Client: The target is a Fur family peroxide stress response transcriptional regulator from Anaeroplasma: MQRRNTLQRLRVKEAIDVLGHPTSDELILYMNKTHPDVSLATIYRNLSILLEDGAVIKLKLGNSNIYEAVKEKHYHFVCRECKNIIDIPLDKMNEIMIPKEIMDNQIVDHDFVFFGYCKNCKKNIIWKEDEKNEEVCM

The starting minibinder is: GKKYRYMILRVKNEEREDYDYPDYYLMYRDENGKLYADKIDPSKVDYSKVNIGKYNSKWYEIQ

Computed backbone of the complex, before any changes:
Amino acid sequence: MQRRNTLQRLRVKEAIDVLGHPTSDELILYMNKTHPDVSLATIYRNLSILLEDGAVIKLKLGNSNIYEAVKEKHYHFVCRECKNIIDIPLDKMNEIMIPKEIMDNQIVDHDFVFFGYCKNCKKNIIWKEDEKNEEVCM
Amino acid sequence: GKKYRYMILRVKNEEREDYDYPDYYLMYRDENGKLYADKIDPSKVDYSKVNIGKYNSKWYEIQ
Repeated sequence: MQRRNTLQRLRVKEAIDVLGHPTSDELILYMNKTHPDVSLATIYRNLSILLEDGAVIKLKLGNSNIYEAVKEKHYHFVCRECKNIIDIPLDKMNEIMIPKEIMDNQIVDHDFVFFGYCKNCKKNIIWKEDEKNEEVCM
Repeated sequence: GKKYRYMILRVKNEEREDYDYPDYYLMYRDENGKLYADKIDPSKVDYSKVNIGKYNSKWYEIQ
């Protein structure tokens, strides 16, 4: 059961792989530069197919909706200053235990998103934010 | 100061349709959040930043 324009679907998938965590406007701009013959409608159609097929997922990280290629389970870190998104492999989170059930509900999946200041930003922010936001823990 | 993210895009040359002589674009946002992609001179490209990383951001800060 082959879908039409499998080349265009591959191109959209590759764009997501290159960009990492693109928003829709980042994906569209990238596609406009790398494959200017591909229409906006074609980009969205193939993105929808990739989502439906489970090759790509859409995530909300902070205030941004982003796309990501489906891969090994991992978590995300979002820098509040520069908005950079960093993947966190599960082996960096070995101390976290996820229950199989909670309040008599079966747990089949979970996710974590961490917010803070990345290595590059924290030198300028930590002292100011620690003074202002010590009583506000997230 | 202001903190912006950018990415250096490597694209097929329009005339040759290959990667032997690619074109490069700087993709970034201005202070109002508007997204741009400007063609850049290949002699000015920082080639160490033209890469694809699964677990590393390809986005860099502009000072």

Consultant: All structures and binding effects here are predictions, not measurements, and may be mistaken.

Client: What do M7F and A37K do to the binder in the first round?

Consultant: The pair scores below the starting design, which remains the current lead. Neither version has a reliable placement on the target, so contacts cannot explain the difference.

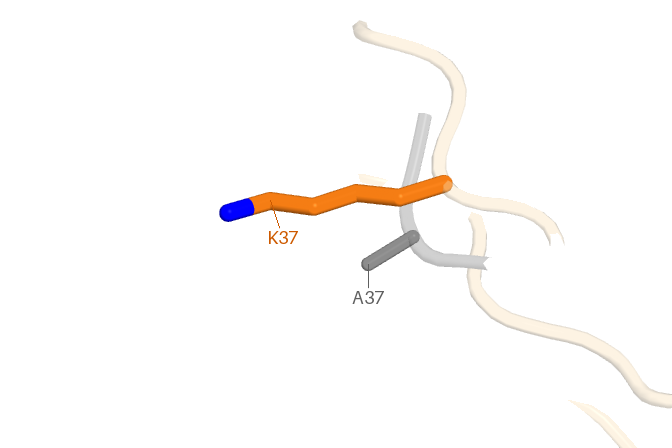
Binder substitution A37K, with the old side chain gray and the new orange; target residues, blue in close-ups, are too distant to appear here. Only one of the repeated predictions is pictured each time, with dashes for its possible hydrogen bonds; the description keeps to bonds found in a majority of the models.

Client: What about M7K alone?

Consultant: It is inferior by the score. Putting a charge on the binder's first strand leaves the placement just as uncertain.

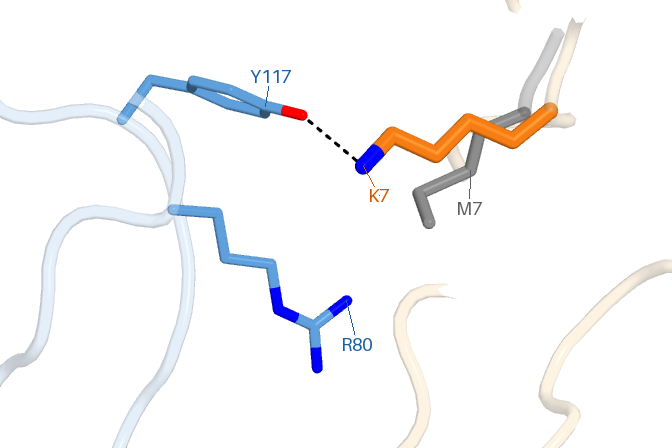
Binder substitution M7K, with target R80 and Y117.

Client: And I52K?

Consultant: This scores above the start and becomes the current lead. The model now places the binder on the target, yet K52, in a loop, makes no consistent contact with it. Lysine may suit an exposed position better than isoleucine, but that is only an inference.

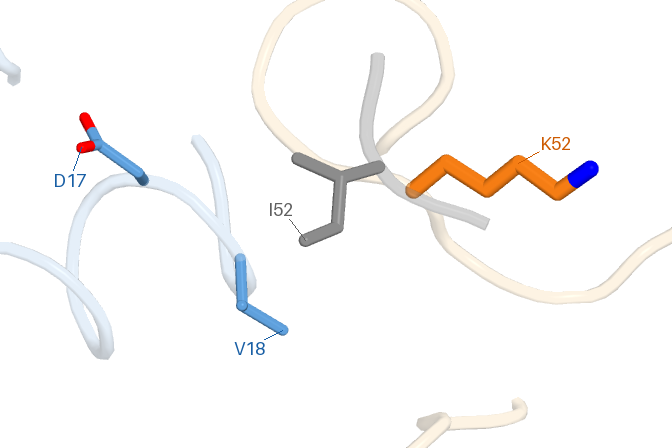
Binder substitution I52K, with target D17 and V18.

Client: How does A37M fare?

Consultant: It is far superior by the score and is carried forward. On the binder's third strand, A37 rests against target L29 and K33. Methionine keeps those contacts, reaches Y30 and adds a backbone hydrogen bond to K33, while binder Y25 loses touch with K33. The long, flexible, nonpolar side chain probably fills this helical surface more fully.

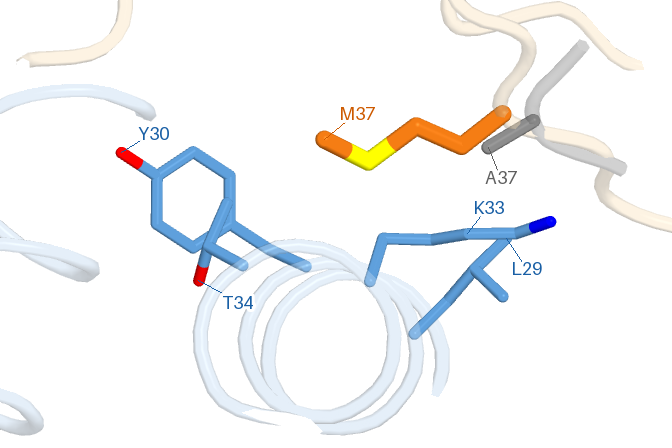
Binder substitution A37M, with target L29, Y30, K33 and T34.

Client: What happens with E14Q and K58T?

Consultant: Together they score below the current lead. Binder E14 forms a salt bridge with target R11, whereas neutral glutamine only grazes target T34. Threonine gives up K58's faint contact with target N84 and N120. The binder shifts, trading several hydrogen bonds for other contacts, and neither loop substitution can be blamed alone.

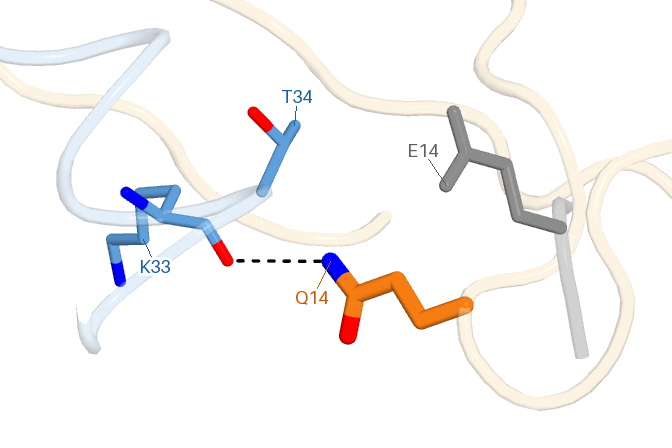
Binder substitution E14Q, with target K33 and T34.

Client: What about K3R?

Consultant: It scores about level, so K3 stays. Arginine loses the lysine's salt bridge to target E81, but also its unfavorable closeness to target K128, and binder E61 no longer sits near E81. These effects may cancel.

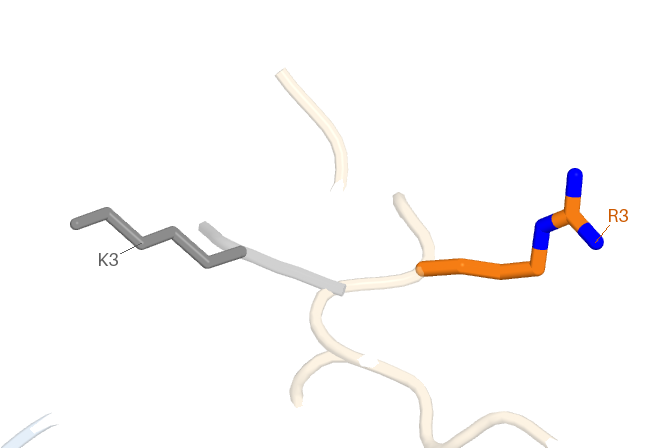
Binder substitution K3R, with no target residue near enough to show.

Client: And N51K with K54P?

Consultant: That combination is inferior by the score. N51's hydrogen bond to the backbone of target V18 gives way to a lysine near the positive target K123. Proline, which lacks a backbone NH, loses K54's hydrogen bonds to target D17 and K71 and lies against target I86 as the binder moves. Either loop change could be responsible.

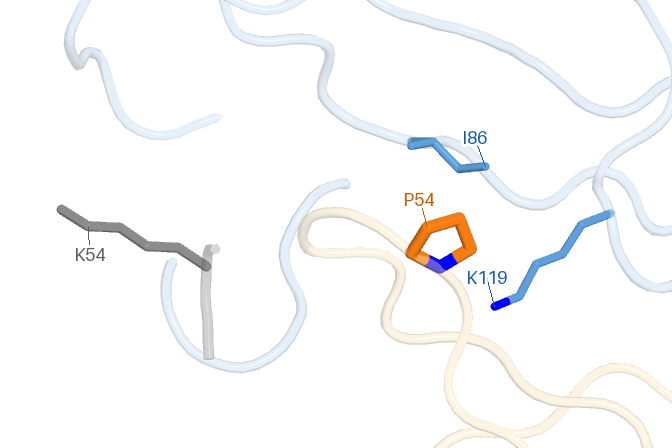
Binder substitution K54P, with target I86 and K119.

Client: How does M37F compare?

Consultant: Phenylalanine scores below methionine. It covers target L29, Y30 and K33 and also reaches T34, but the backbone hydrogen bond to K33 disappears. A rigid ring may fit this helix less comfortably, despite touching more of it.

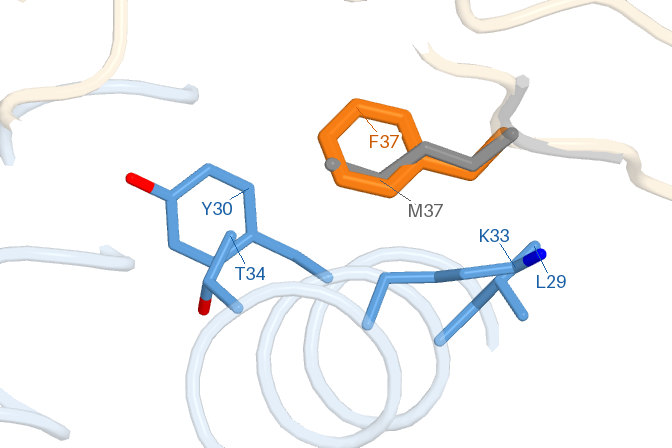
Binder substitution M37F, with target L29, Y30, K33 and T34.

Client: And M37F combined with K52G?

Consultant: This too falls below the current lead in score. F37 again lacks the hydrogen bond to target K33, and neither residue at binder position 52 holds a target contact. The binder shifts, with L9 leaving target L19. Since M37F scores lower alone, glycine's part is unclear.

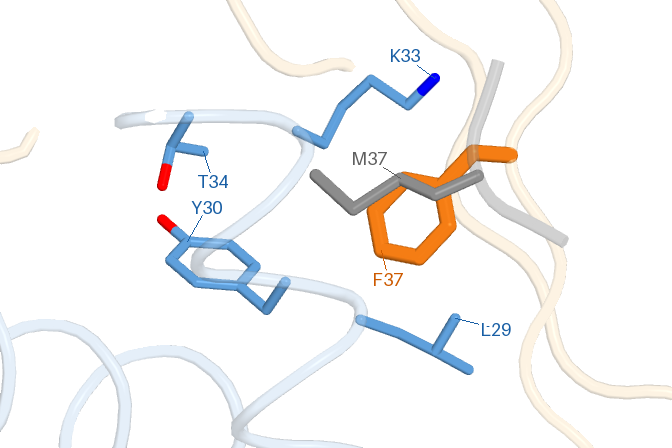
Binder substitution M37F in the round with K52G, beside target L29, Y30, K33 and T34.

Client: What comes of M27R and L35V?

Consultant: They score far below the current lead, and the binder can no longer be placed reliably. M27, on the second strand, lies against target L19, E26 and Y30, and L35, on the third, against target D25, E26 and L29. Burying a charge or shortening the leucine could each spoil this snug patch.

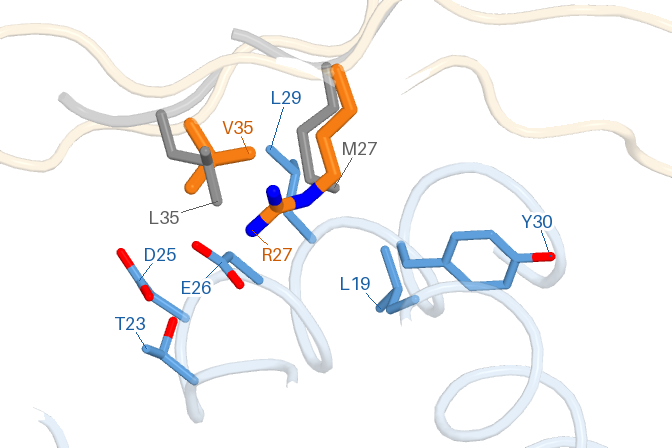
Binder substitutions M27R and L35V, with target L19, D25, E26, L29 and Y30.

Client: What about R5Y with R29E?

Consultant: By the score they are far inferior, with no dependable binding arrangement. R5, on the first strand, hydrogen-bonds to the backbone of target C82. R29, on the second, hydrogen-bonds to target T23 and forms salt bridges with D25 and E26. Glutamate would probably repel those acids, though the tyrosine may also contribute.

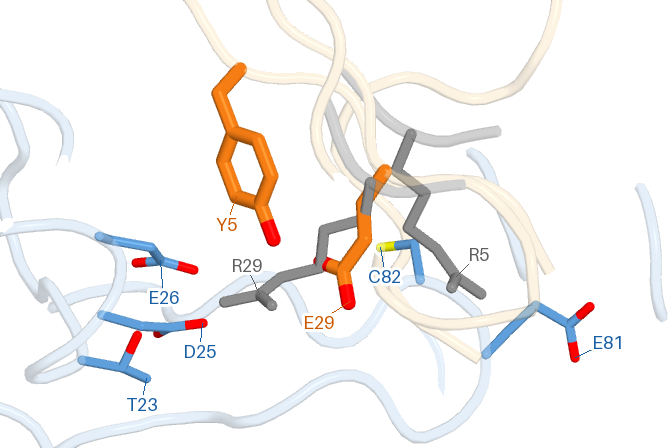
Binder substitutions R29E and R5Y, with target T23, D25, E26, E81 and C82.

Client: And R5L with W59N?

Consultant: The result scores far below the current lead, its placement again uncertain. Leucine's side chain cannot donate R5's hydrogen bond to target C82. Binder W59 leans on target E26 and bonds through its backbone to N84, and asparagine offers much less surface. The two effects cannot be separated.

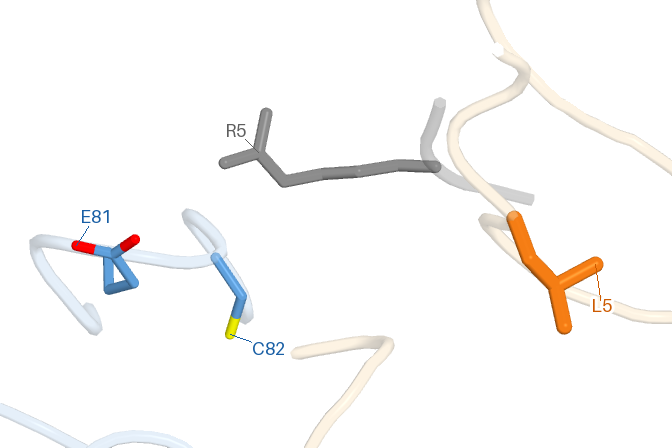
Binder substitution R5L, with target E81 and C82.

Client: How do E17G and E61L do?

Consultant: They are superior by the score, and both join the current lead. Binder position 17 has no lasting target contact before or after. E61 sits near the like-charged target E81, while leucine removes that charge and settles against target C82, although binder R5 loses its hydrogen bond there. Relieved repulsion is a plausible reason, but glycine may share the credit.

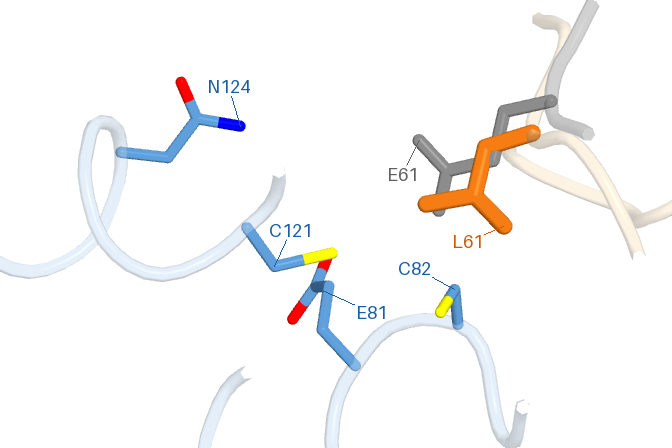
Binder substitution E61L, with target E81, C82, C121 and N124.

Client: What does S57V do?

Consultant: It scores below the current lead. This loop serine hydrogen-bonds to the backbone of target V18 and L19, whereas valine has no hydroxyl and finds no replacement contact. The binder shifts, and its W59 loses hold of target E26 and N84.

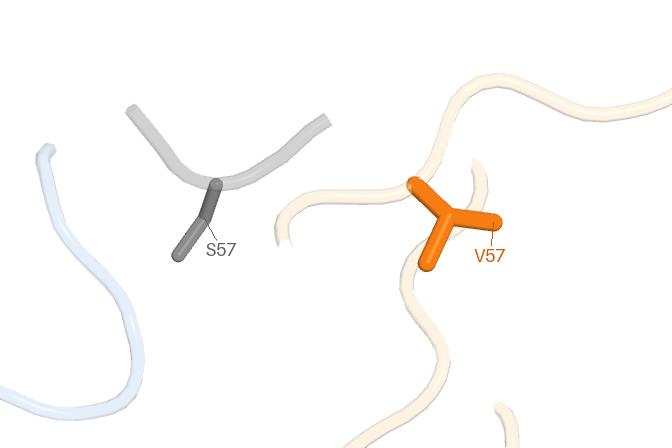
Binder substitution S57V, with no target residue near enough to show.

Client: And R5K with S57P?

Consultant: This pair scores above the current lead and replaces it. R5 rests against target K83, while K5 hydrogen-bonds to the backbone of C82. Proline, like valine, forfeits the serine's bonds, but it nestles among target N84, I86, C118 and K119. In the shifted arrangement, binder K12 gains a salt bridge to target E14 and binder Y4 bonds to the backbone of target E81, while binder K3 loses its salt bridge. Proline's new contacts may offset the missing hydroxyl, though its effect is not isolated.

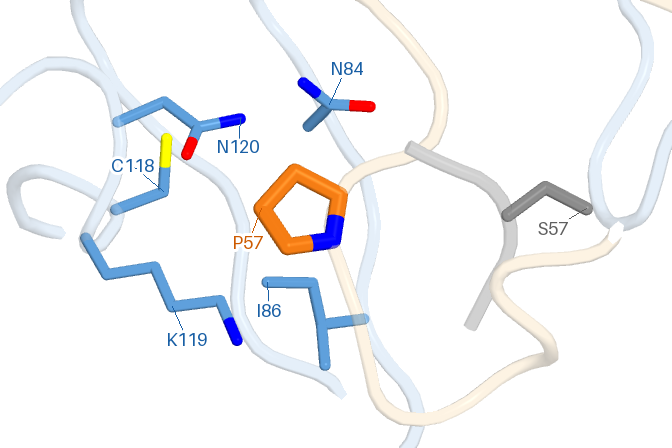
Binder substitution S57P, with target N84, I86, C118, K119 and N120.

Client: What about M37E?

Consultant: Glutamate is far inferior by the score, leaving no trustworthy placement. Methionine lies across target L29, Y30 and K33. Although that lysine might seem a partner for an acid, the patch apparently favors nonpolar contact.

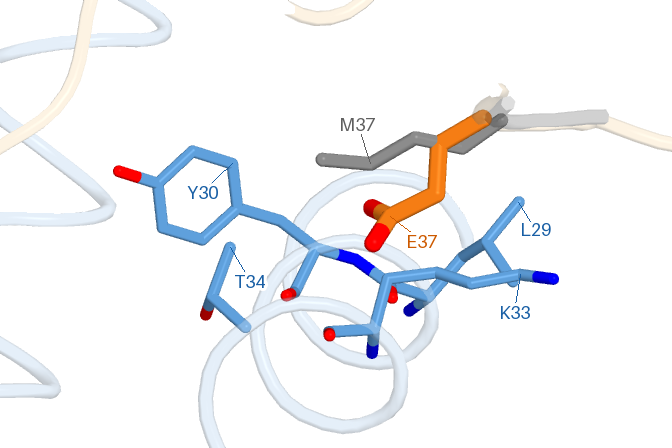
Binder substitution M37E, with target L29, Y30, K33 and T34.

Client: And K58E?

Consultant: It scores far below the current lead. K58 now hydrogen-bonds to the backbone of target V18, lies along L19 and bonds through its own backbone to N84. Glutamate retains none of this, and the binder moves, losing contacts at its Y4, K5 and K12. Lysine's length and hydrogen-bond donor probably both matter.

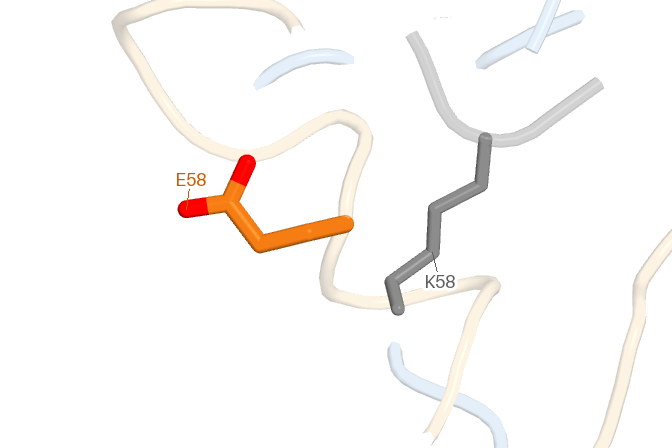
Binder substitution K58E, with no target residue near enough to show.

Client: How does V11F turn out?

Consultant: By the score it is far inferior. On the first strand, valine fits against target Y30 and T34. Phenylalanine adds target K33, and new contacts appear elsewhere, but those at binder Y4, K5 and K12 are lost. The bulky ring may disturb how the strand sits.

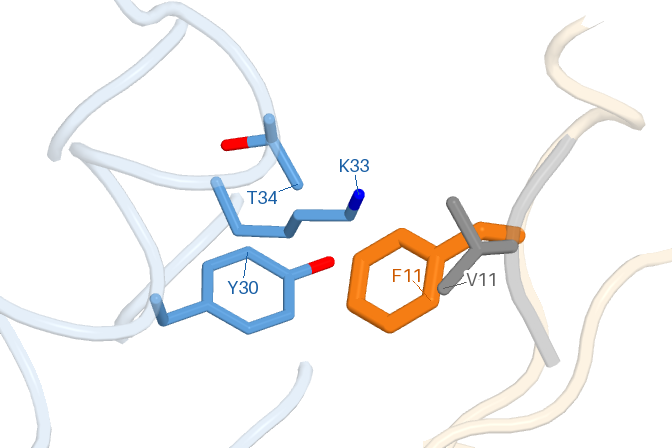
Binder substitution V11F, with target Y30, K33 and T34.

Client: Which design is best overall?

Consultant: The one carrying R5K, E17G, A37M, I52K, S57P and E61L, which scores far above the start and has a confidently predicted interface: GKKYKYMILRVKNEERGDYDYPDYYLMYRDENGKLYMDKIDPSKVDYSKVNKGKYNPKWYLIQ

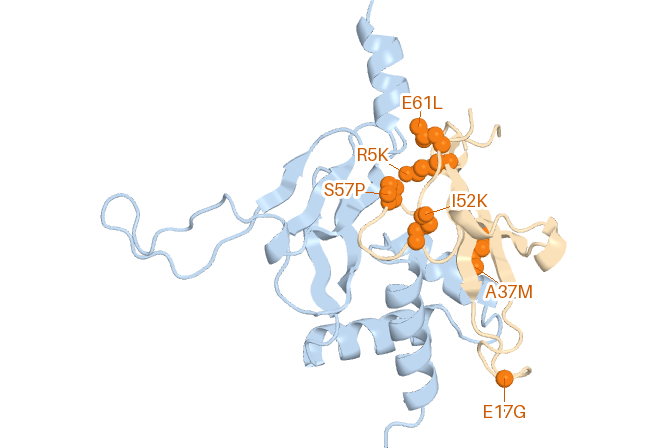
The final complex, with the target pale blue, the binder pale orange and side chains that differ from the start as orange spheres.

Client: What does this target want from a binder?

Consultant: The predictions favor nonpolar strand residues covering target L19, L29, Y30, K33 and T34. The clearest preferences are flexible methionine at binder position 37 and compact valine at 11, with M7, L9, M27 and L35 completing the modelled surface.

Around it, complementary charges appear useful: binder R29 against target D25 and E26, binder K12 against target E14, and binder E14 against target R11. Along the target's E81 to P89 stretch and nearby C118 to C121, the predictions favor a donor such as K5, and a binder loop carrying P57, K58, W59 and an uncharged L61. Apart from K58, support for these choices comes from paired substitutions or contacts alone.

The predictions argue against phenylalanine at binder positions 11 and 37, glutamate at 37 and 58, and valine at 57. Extra contacts from a larger side chain are not enough when the hydrogen bonds around it are lost.